# Side-chain changes in a nanobody directed at a ComFB family protein

The target is a late competence development protein of the ComFB family from Savagea, or possibly one domain of it. Its modelled binding site is a helical surface that mixes hydrophobic and charged side chains.

Target sequence: MIVNVMEEVVEEVLKRYRTELKLCCDCQHCTTDVKALALNDLTPKYVTNPNHSVYVRAVLEGDPQEVTKLLSVVTRAASKVSANPRCSANSTRE

Starting nanobody: QVQLVESGGGLVQAGGSLRLSCAASRSTGIFGTMGWYRQAPGKQRELVADISVLGGTNYADSVKGRFTIARDNAKNTAYLQMNSLKPEDTAVYYCNAELGILNPRELWGQGTQVTVSS

The predicted pose of the binder on its target:
Amino acid sequence: MIVNVMEEVVEEVLKRYRTELKLCCDCQHCTTDVKALALNDLTPKYVTNPNHSVYVRAVLEGDPQEVTKLLSVVTRAASKVSANPRCSANSTRE
Amino acid sequence: QVQLVESGGGLVQAGGSLRLSCAASRSTGIFGTMGWYRQAPGKQRELVADISVLGGTNYADSVKGRFTIARDNAKNTAYLQMNSLKPEDTAVYYCNAELGILNPRELWGQGTQVTVSS
């Protein structure tokens, strides 16, 4: 199977920094939308061996420019989703 | 091995200012949360301020409005601006940082003495 390691990386960033990212809600729709927007602006890192995901994560963390790009992309995605959420939480506010 | 290098401590009169710096000893990946703790003689180590990689800050109540923490992610460096210093700010100040953001490991500096005379 082929796996994009950046999917799990974005998921971890969202879990770790949810409060600071100021997501409008915890719902799966908002989380999925943020992840999709972020992944479309990131270079994918495909592996066929799940054990290689540890290596890919280590290389990423050793490159401050790549980490900065990752954080900025996820922050922009979170901002876009929070400005125009699709979830029912927004439909109750006039 | 990566170590945290602290600078900027010293002796200052009450009402004065100091700026602490904390940086990696060599090139490394970005730090996660960085911050300072302090320990006065006979007291427990306490958080002074920290700052996340996204820029979120926390301050101890005793330093709010007087101290400002900042970071430069390009230099992997944190700064603590300490203004309006009081004798009760006298302590050893320890830099603390998380190495990495996905699987962070904690690092501590050696400590730098800050002494505020009345």

Numbering is sequential along each chain and follows no antibody scheme. Initially, the binder's CDR1 loop rests on target P64 and V67, CDR2 covers target Y17, E20, L21 and L71, and the CDR3 backbone hydrogen-bonds to target R16 and E61. All structures and binding effects are computed, and none has been tested experimentally. Each mutant is compared with the parent, meaning the best design so far, which is replaced only when a change is predicted to improve it.

## 1. L54→I

Binder L54, in CDR2, lies against target Y17, E20, L21 and L71. L54→I is predicted to leave the nanobody a poorer binder than the parent. The mutant has no reliable placement on the target, so contacts cannot explain the effect of this conservative change.

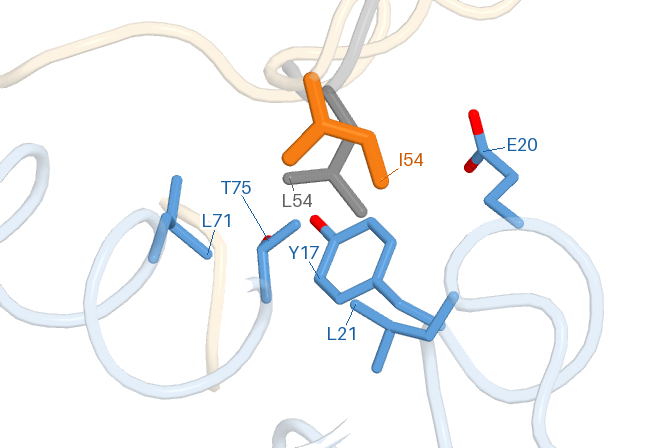
L54→I, with the old side chain in gray, the new one in orange and target Y17, E20, L21 and L71 in blue. Dashes in these pictures mark polar contacts in a single prediction; only those that persist from model to model count as bonds in the text.

## 2. G56→N

The backbone of binder G56, in CDR2, hydrogen-bonds to target E20. Carrying G56→N, the modelled complex appears about as stable as the parent's, and glycine stays. Asparagine touches and hydrogen-bonds to the same glutamate, probably exchanging one interaction for an equivalent one.

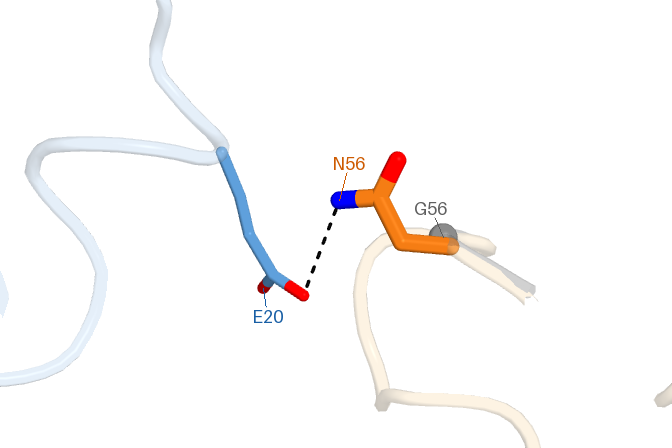
G56→N beside target E20.

## 3. S52→V

Binder S52, in CDR2, also hydrogen-bonds to target E20. The S52→V mutant outperforms the parent in predicted binding and replaces it. Valine packs against target Y17 and E20, while binder I101 gains contact with target Y17, and binder L102 with target L60. This packing seems to outweigh the hydrogen bonds lost at binder positions 52 and 56.

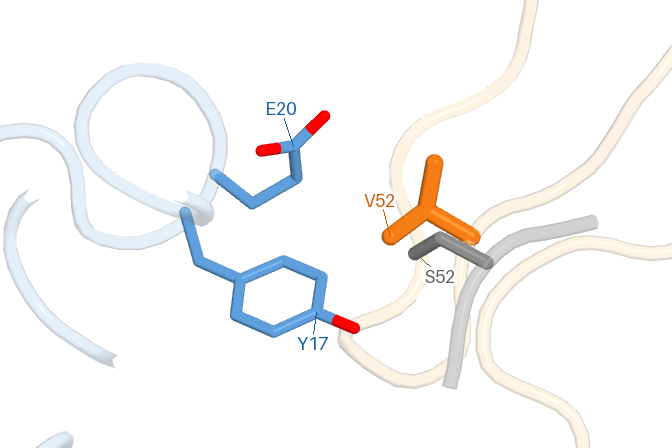
S52→V with target Y17 and E20.

## 4. L54→Y

Binder L54 now contacts target Y17, E20 and L21. The computed outcome of L54→Y is a large loss of binding. No dependable bound arrangement emerges, perhaps because the aromatic ring is too bulky for this patch.

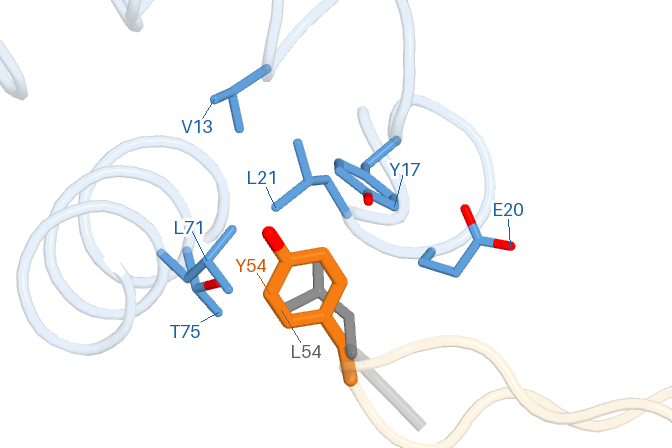
L54→Y, overlaid on the parent's pose, near target Y17, E20, L21 and L71.

## 5. G32→F

Binder G32, in CDR1, only grazes target Y17. Once G32→F is made, the nanobody is expected to grip far more loosely than the parent. Its position becomes uncertain, which suggests that there is no room here for a phenyl ring.

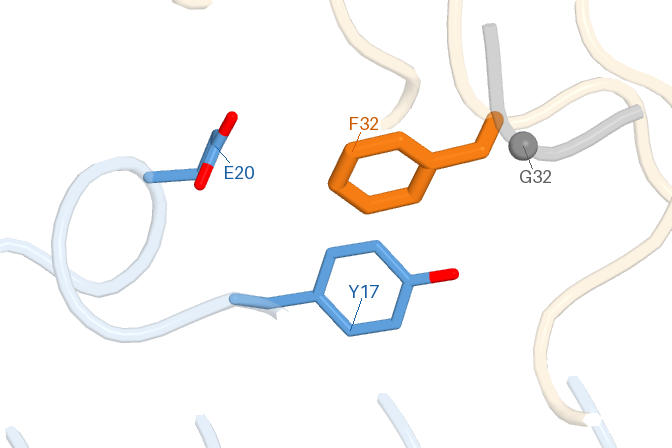
G32→F beside target Y17 and E20.

## 6. I30→N

Binder I30, in CDR1, rests on target P64 and V67. The I30→N change is predicted to hurt binding severely. The complex is left poorly defined, and a polar amide is presumably a bad partner for these nonpolar side chains.

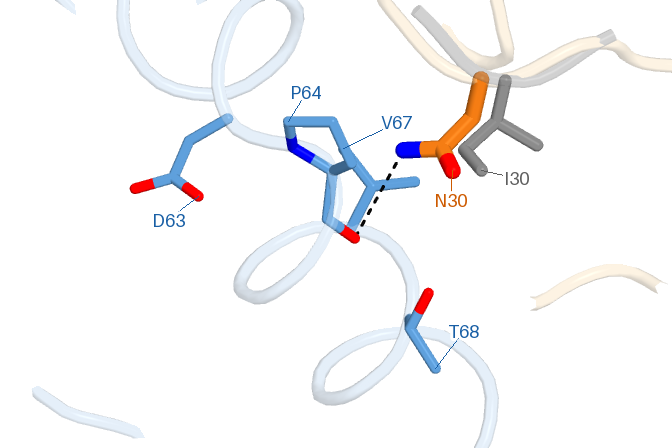
I30→N with target D63, P64, V67 and T68.

## 7. G56→R

In the present parent, binder G56 merely brushes target E20. G56→R is predicted to make a much poorer binder. Arginine forms a salt bridge with that glutamate, but binder I30 loses target P64, binder L102 loses target L60, and binder N103 loses its backbone hydrogen bond to target E61. Accommodating so long a side chain may displace the other loops.

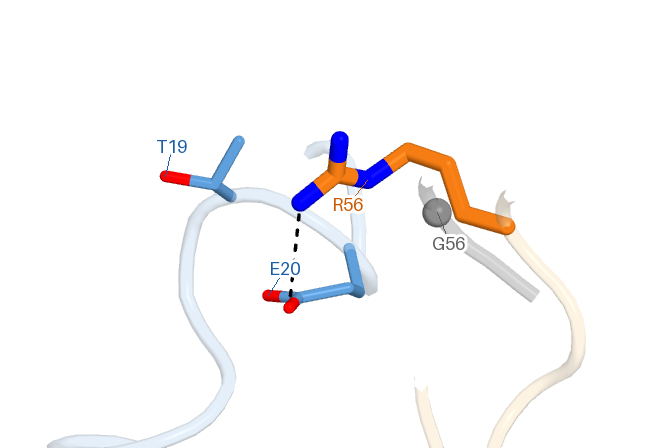
G56→R near target T19 and E20.

## 8. T28→W

Binder T28, in CDR1, makes marginal contact with target P64. With T28→W, the modelled complex appears less stable than the parent's. Tryptophan reaches target E61 and G62, but binder L54 leaves target Y17, and the backbone bond from binder N103 to target E61 disappears. These losses probably outweigh the added surface.

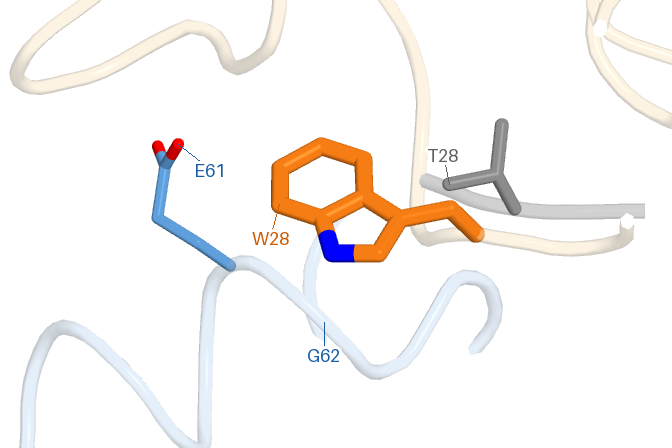
T28→W beside target E61 and G62.

## 9. G29→R

Binder G29, in CDR1, lightly touches target E61 and P64. The G29→R mutant underperforms the parent in predicted binding. Arginine lies against target E61 without forming a salt bridge, and binder I101 loses contact with target L71. The added charge apparently offers little in return.

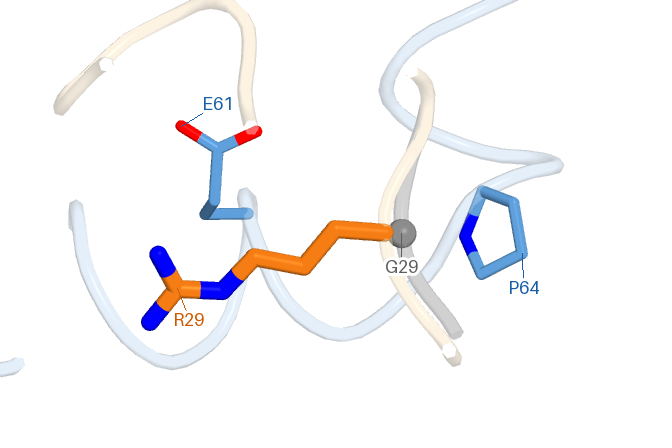
G29→R with target E61 and P64.

## 10. L54→V

Binder L54 still sits on target Y17, E20 and L21. The computed outcome of L54→V is no real change in binding, so leucine remains. Valine keeps the same partners, suggesting that a smaller aliphatic group suffices. Because valine and isoleucine both branch at the β-carbon, branching alone cannot explain the L54→I result in the earlier parent.

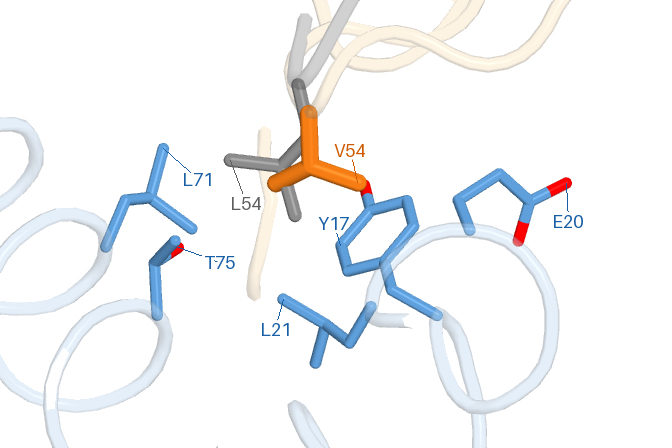
L54→V among target Y17, E20, L21 and L71.

## 11. L102→I

Binder L102, in CDR3, contacts target V9, L60 and E61, and its backbone hydrogen-bonds to that glutamate. Once L102→I is made, the nanobody is expected to grip more tightly, and this mutant becomes the parent. Isoleucine keeps those interactions and adds packing with target R57 and L70, plus a backbone bond to the arginine. Binder N103 also engages target R57, although binder I30 loses target P64. The altered branching may seat CDR3 more snugly.

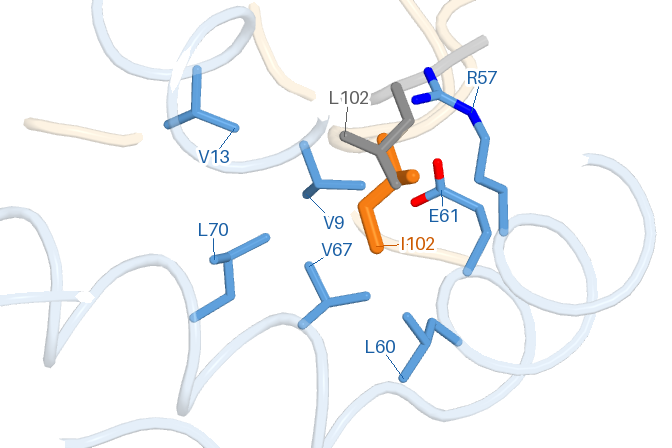
L102→I with target V9, R57, L60, E61 and L70.

## 12. I102→F

Binder I102 nestles among target V9, R57, L60, E61 and L70. The I102→F change is predicted to hurt binding greatly. No convincing complex results, suggesting that this hollow accepts branched aliphatic groups but not a larger, rigid ring.

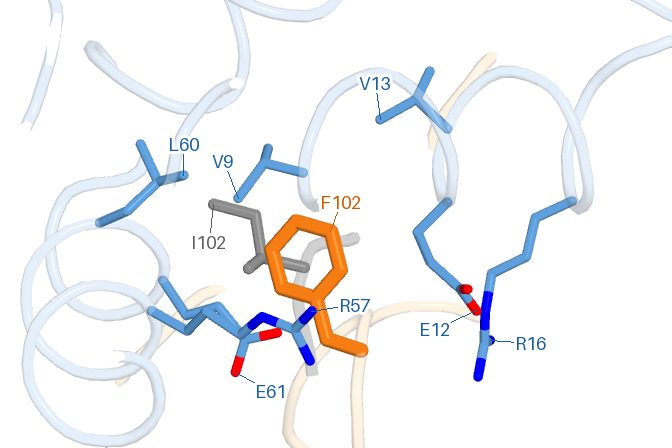
I102→F near target V9, R57, L60 and E61.

## 13. L54→K

L54→K places a charged side chain where the binder's leucine meets target Y17, E20 and L21. The mutant is predicted to be a far poorer binder than the parent. It cannot be placed reliably, and the cost of burying lysine's charge may exceed any attraction to the nearby glutamate.

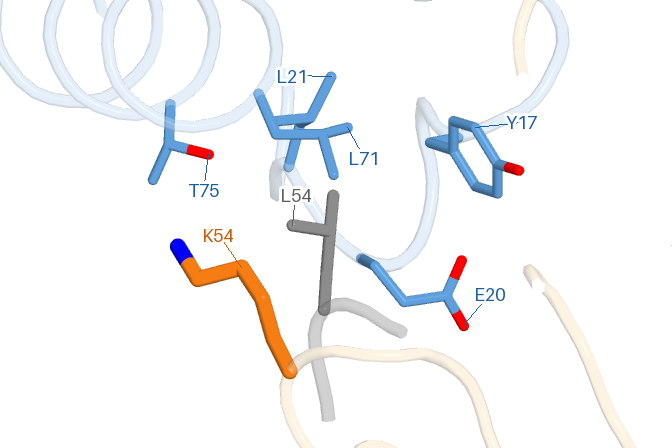
L54→K, overlaid on the parent's pose, with target Y17, E20, L21 and L71.

## 14. N103→H

Binder N103, in CDR3, lies against target R57 and hydrogen-bonds to its side chain and backbone, while its own backbone bonds to target E61. Carrying N103→H, the modelled complex appears much less stable than the parent's. Histidine keeps these interactions except the bond to the arginine's backbone, and binder I102 loses its hold on that arginine. Contacts gained by binder I30 with target P64, and binder I102 with target E12, seem unable to compensate.

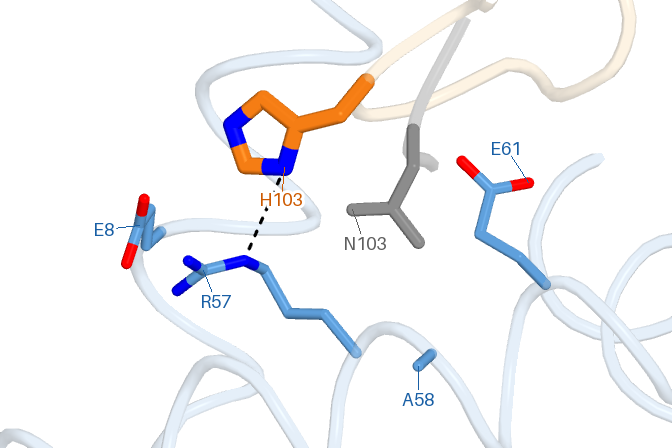
N103→H beside target E8, R57, A58 and E61.

## 15. G100→A

Binder G100, in CDR3, scarcely meets target Y17 and E61. The G100→A mutant falls far below the parent in predicted binding. A single methyl group leaves the binding mode unresolved, so the loop may need glycine's small size or unusual backbone angles.

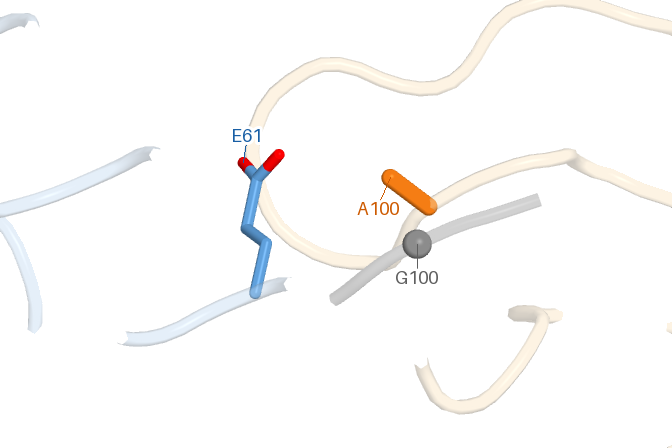
G100→A near target E61.

## 16. G29→I

Binder G29 has no consistent target contact in this parent. The computed outcome of G29→I is a gain in binding, and the change is carried forward. Isoleucine packs against target E61, and binder I30 regains target P64. Arginine reached the same glutamate in an earlier parent without benefit, so the gain may come from a compact hydrophobic group steadying CDR1.

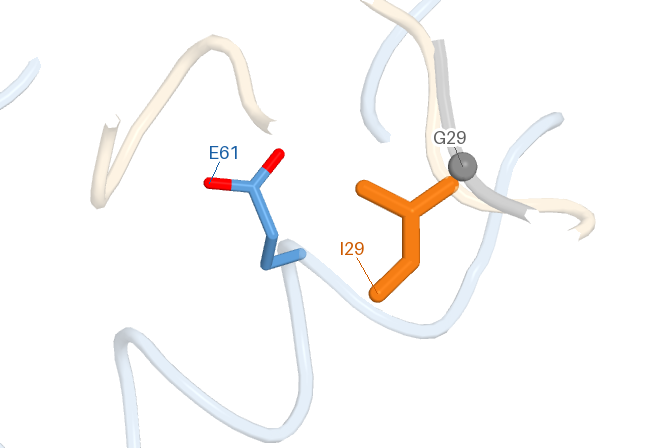
G29→I beside target E61.

## 17. G100→R

Binder G100 now skims only target E61. Once G100→R is made, the nanobody is expected to hold the target far more loosely than the parent does. Despite the complementary charge, no trustworthy placement emerges. As with alanine, the likely cause is that this loop depends on glycine.

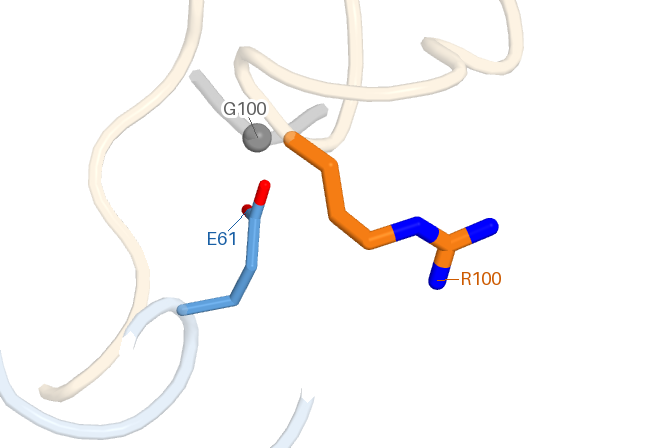
G100→R with target E61.

## 18. N103→H

N103→H is now made in the parent carrying I29, where binder N103 retains its earlier interactions and has a further hydrogen bond to target E61. The change is predicted to hurt binding severely. Histidine keeps only its backbone bond to target E61, and binder I102 loses its backbone bond to target R57. In both parents, asparagine seems to organize a network that histidine cannot reproduce.

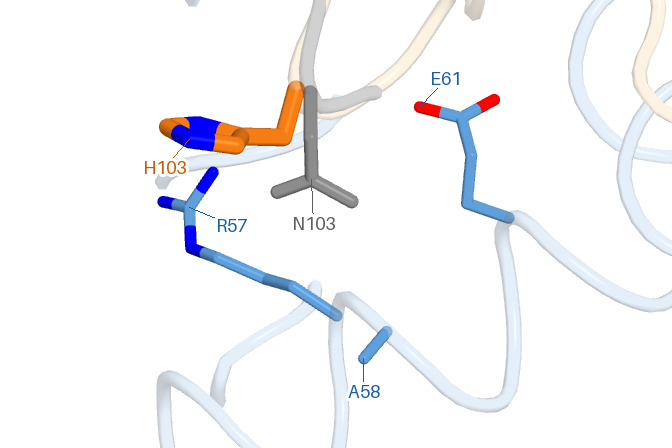
N103→H near target R57, A58 and E61.

## The resulting design and the target's preferences

The best design is G29→I/S52→V/L102→I. It is predicted to bind far better than the starting nanobody, and its interface is modelled with confidence.

Final sequence: QVQLVESGGGLVQAGGSLRLSCAASRSTIIFGTMGWYRQAPGKQRELVADIVVLGGTNYADSVKGRFTIARDNAKNTAYLQMNSLKPEDTAVYYCNAELGIINPRELWGQGTQVTVSS

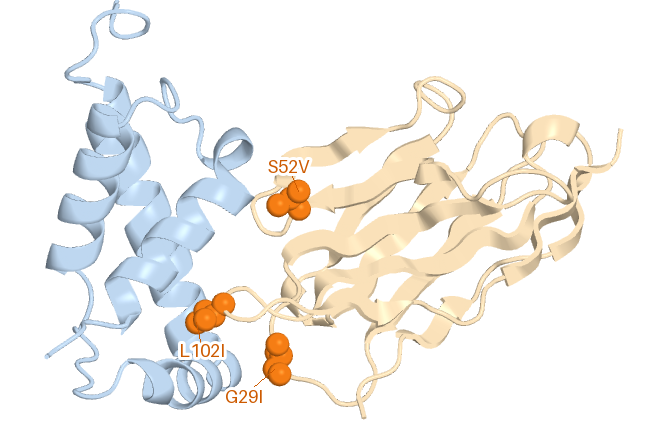
The final complex, with the target in pale blue, the binder in pale orange and the side chains of G29→I/S52→V/L102→I as orange spheres.

The predictions favor aliphatic side chains on all three binder loops. In CDR1, I29 and I30 cover target E61, P64 and V67. In CDR2, V52, V53 and L54 gather around target Y17, and position 54 does about as well with valine. In CDR3, I101 lies on target Y17, V67 and L71, while I102 fits among target V9, L60 and L70. The CDR3 backbone and binder N103 supply hydrogen bonds to target R16, R57 and E61, with binder P104 resting on target R16.

The predictions disfavor aromatic rings at binder positions 28, 32, 54 and 102, asparagine at 30, isoleucine at 54, histidine at 103 and the loss of glycine at 100. They also argue against adding positive charge simply because a target glutamate is near, since arginine or lysine lowers computed binding at binder positions 29, 54, 56 and 100. In these models, the target rewards close-fitting hydrophobic groups that leave the CDR3 hydrogen-bond network intact.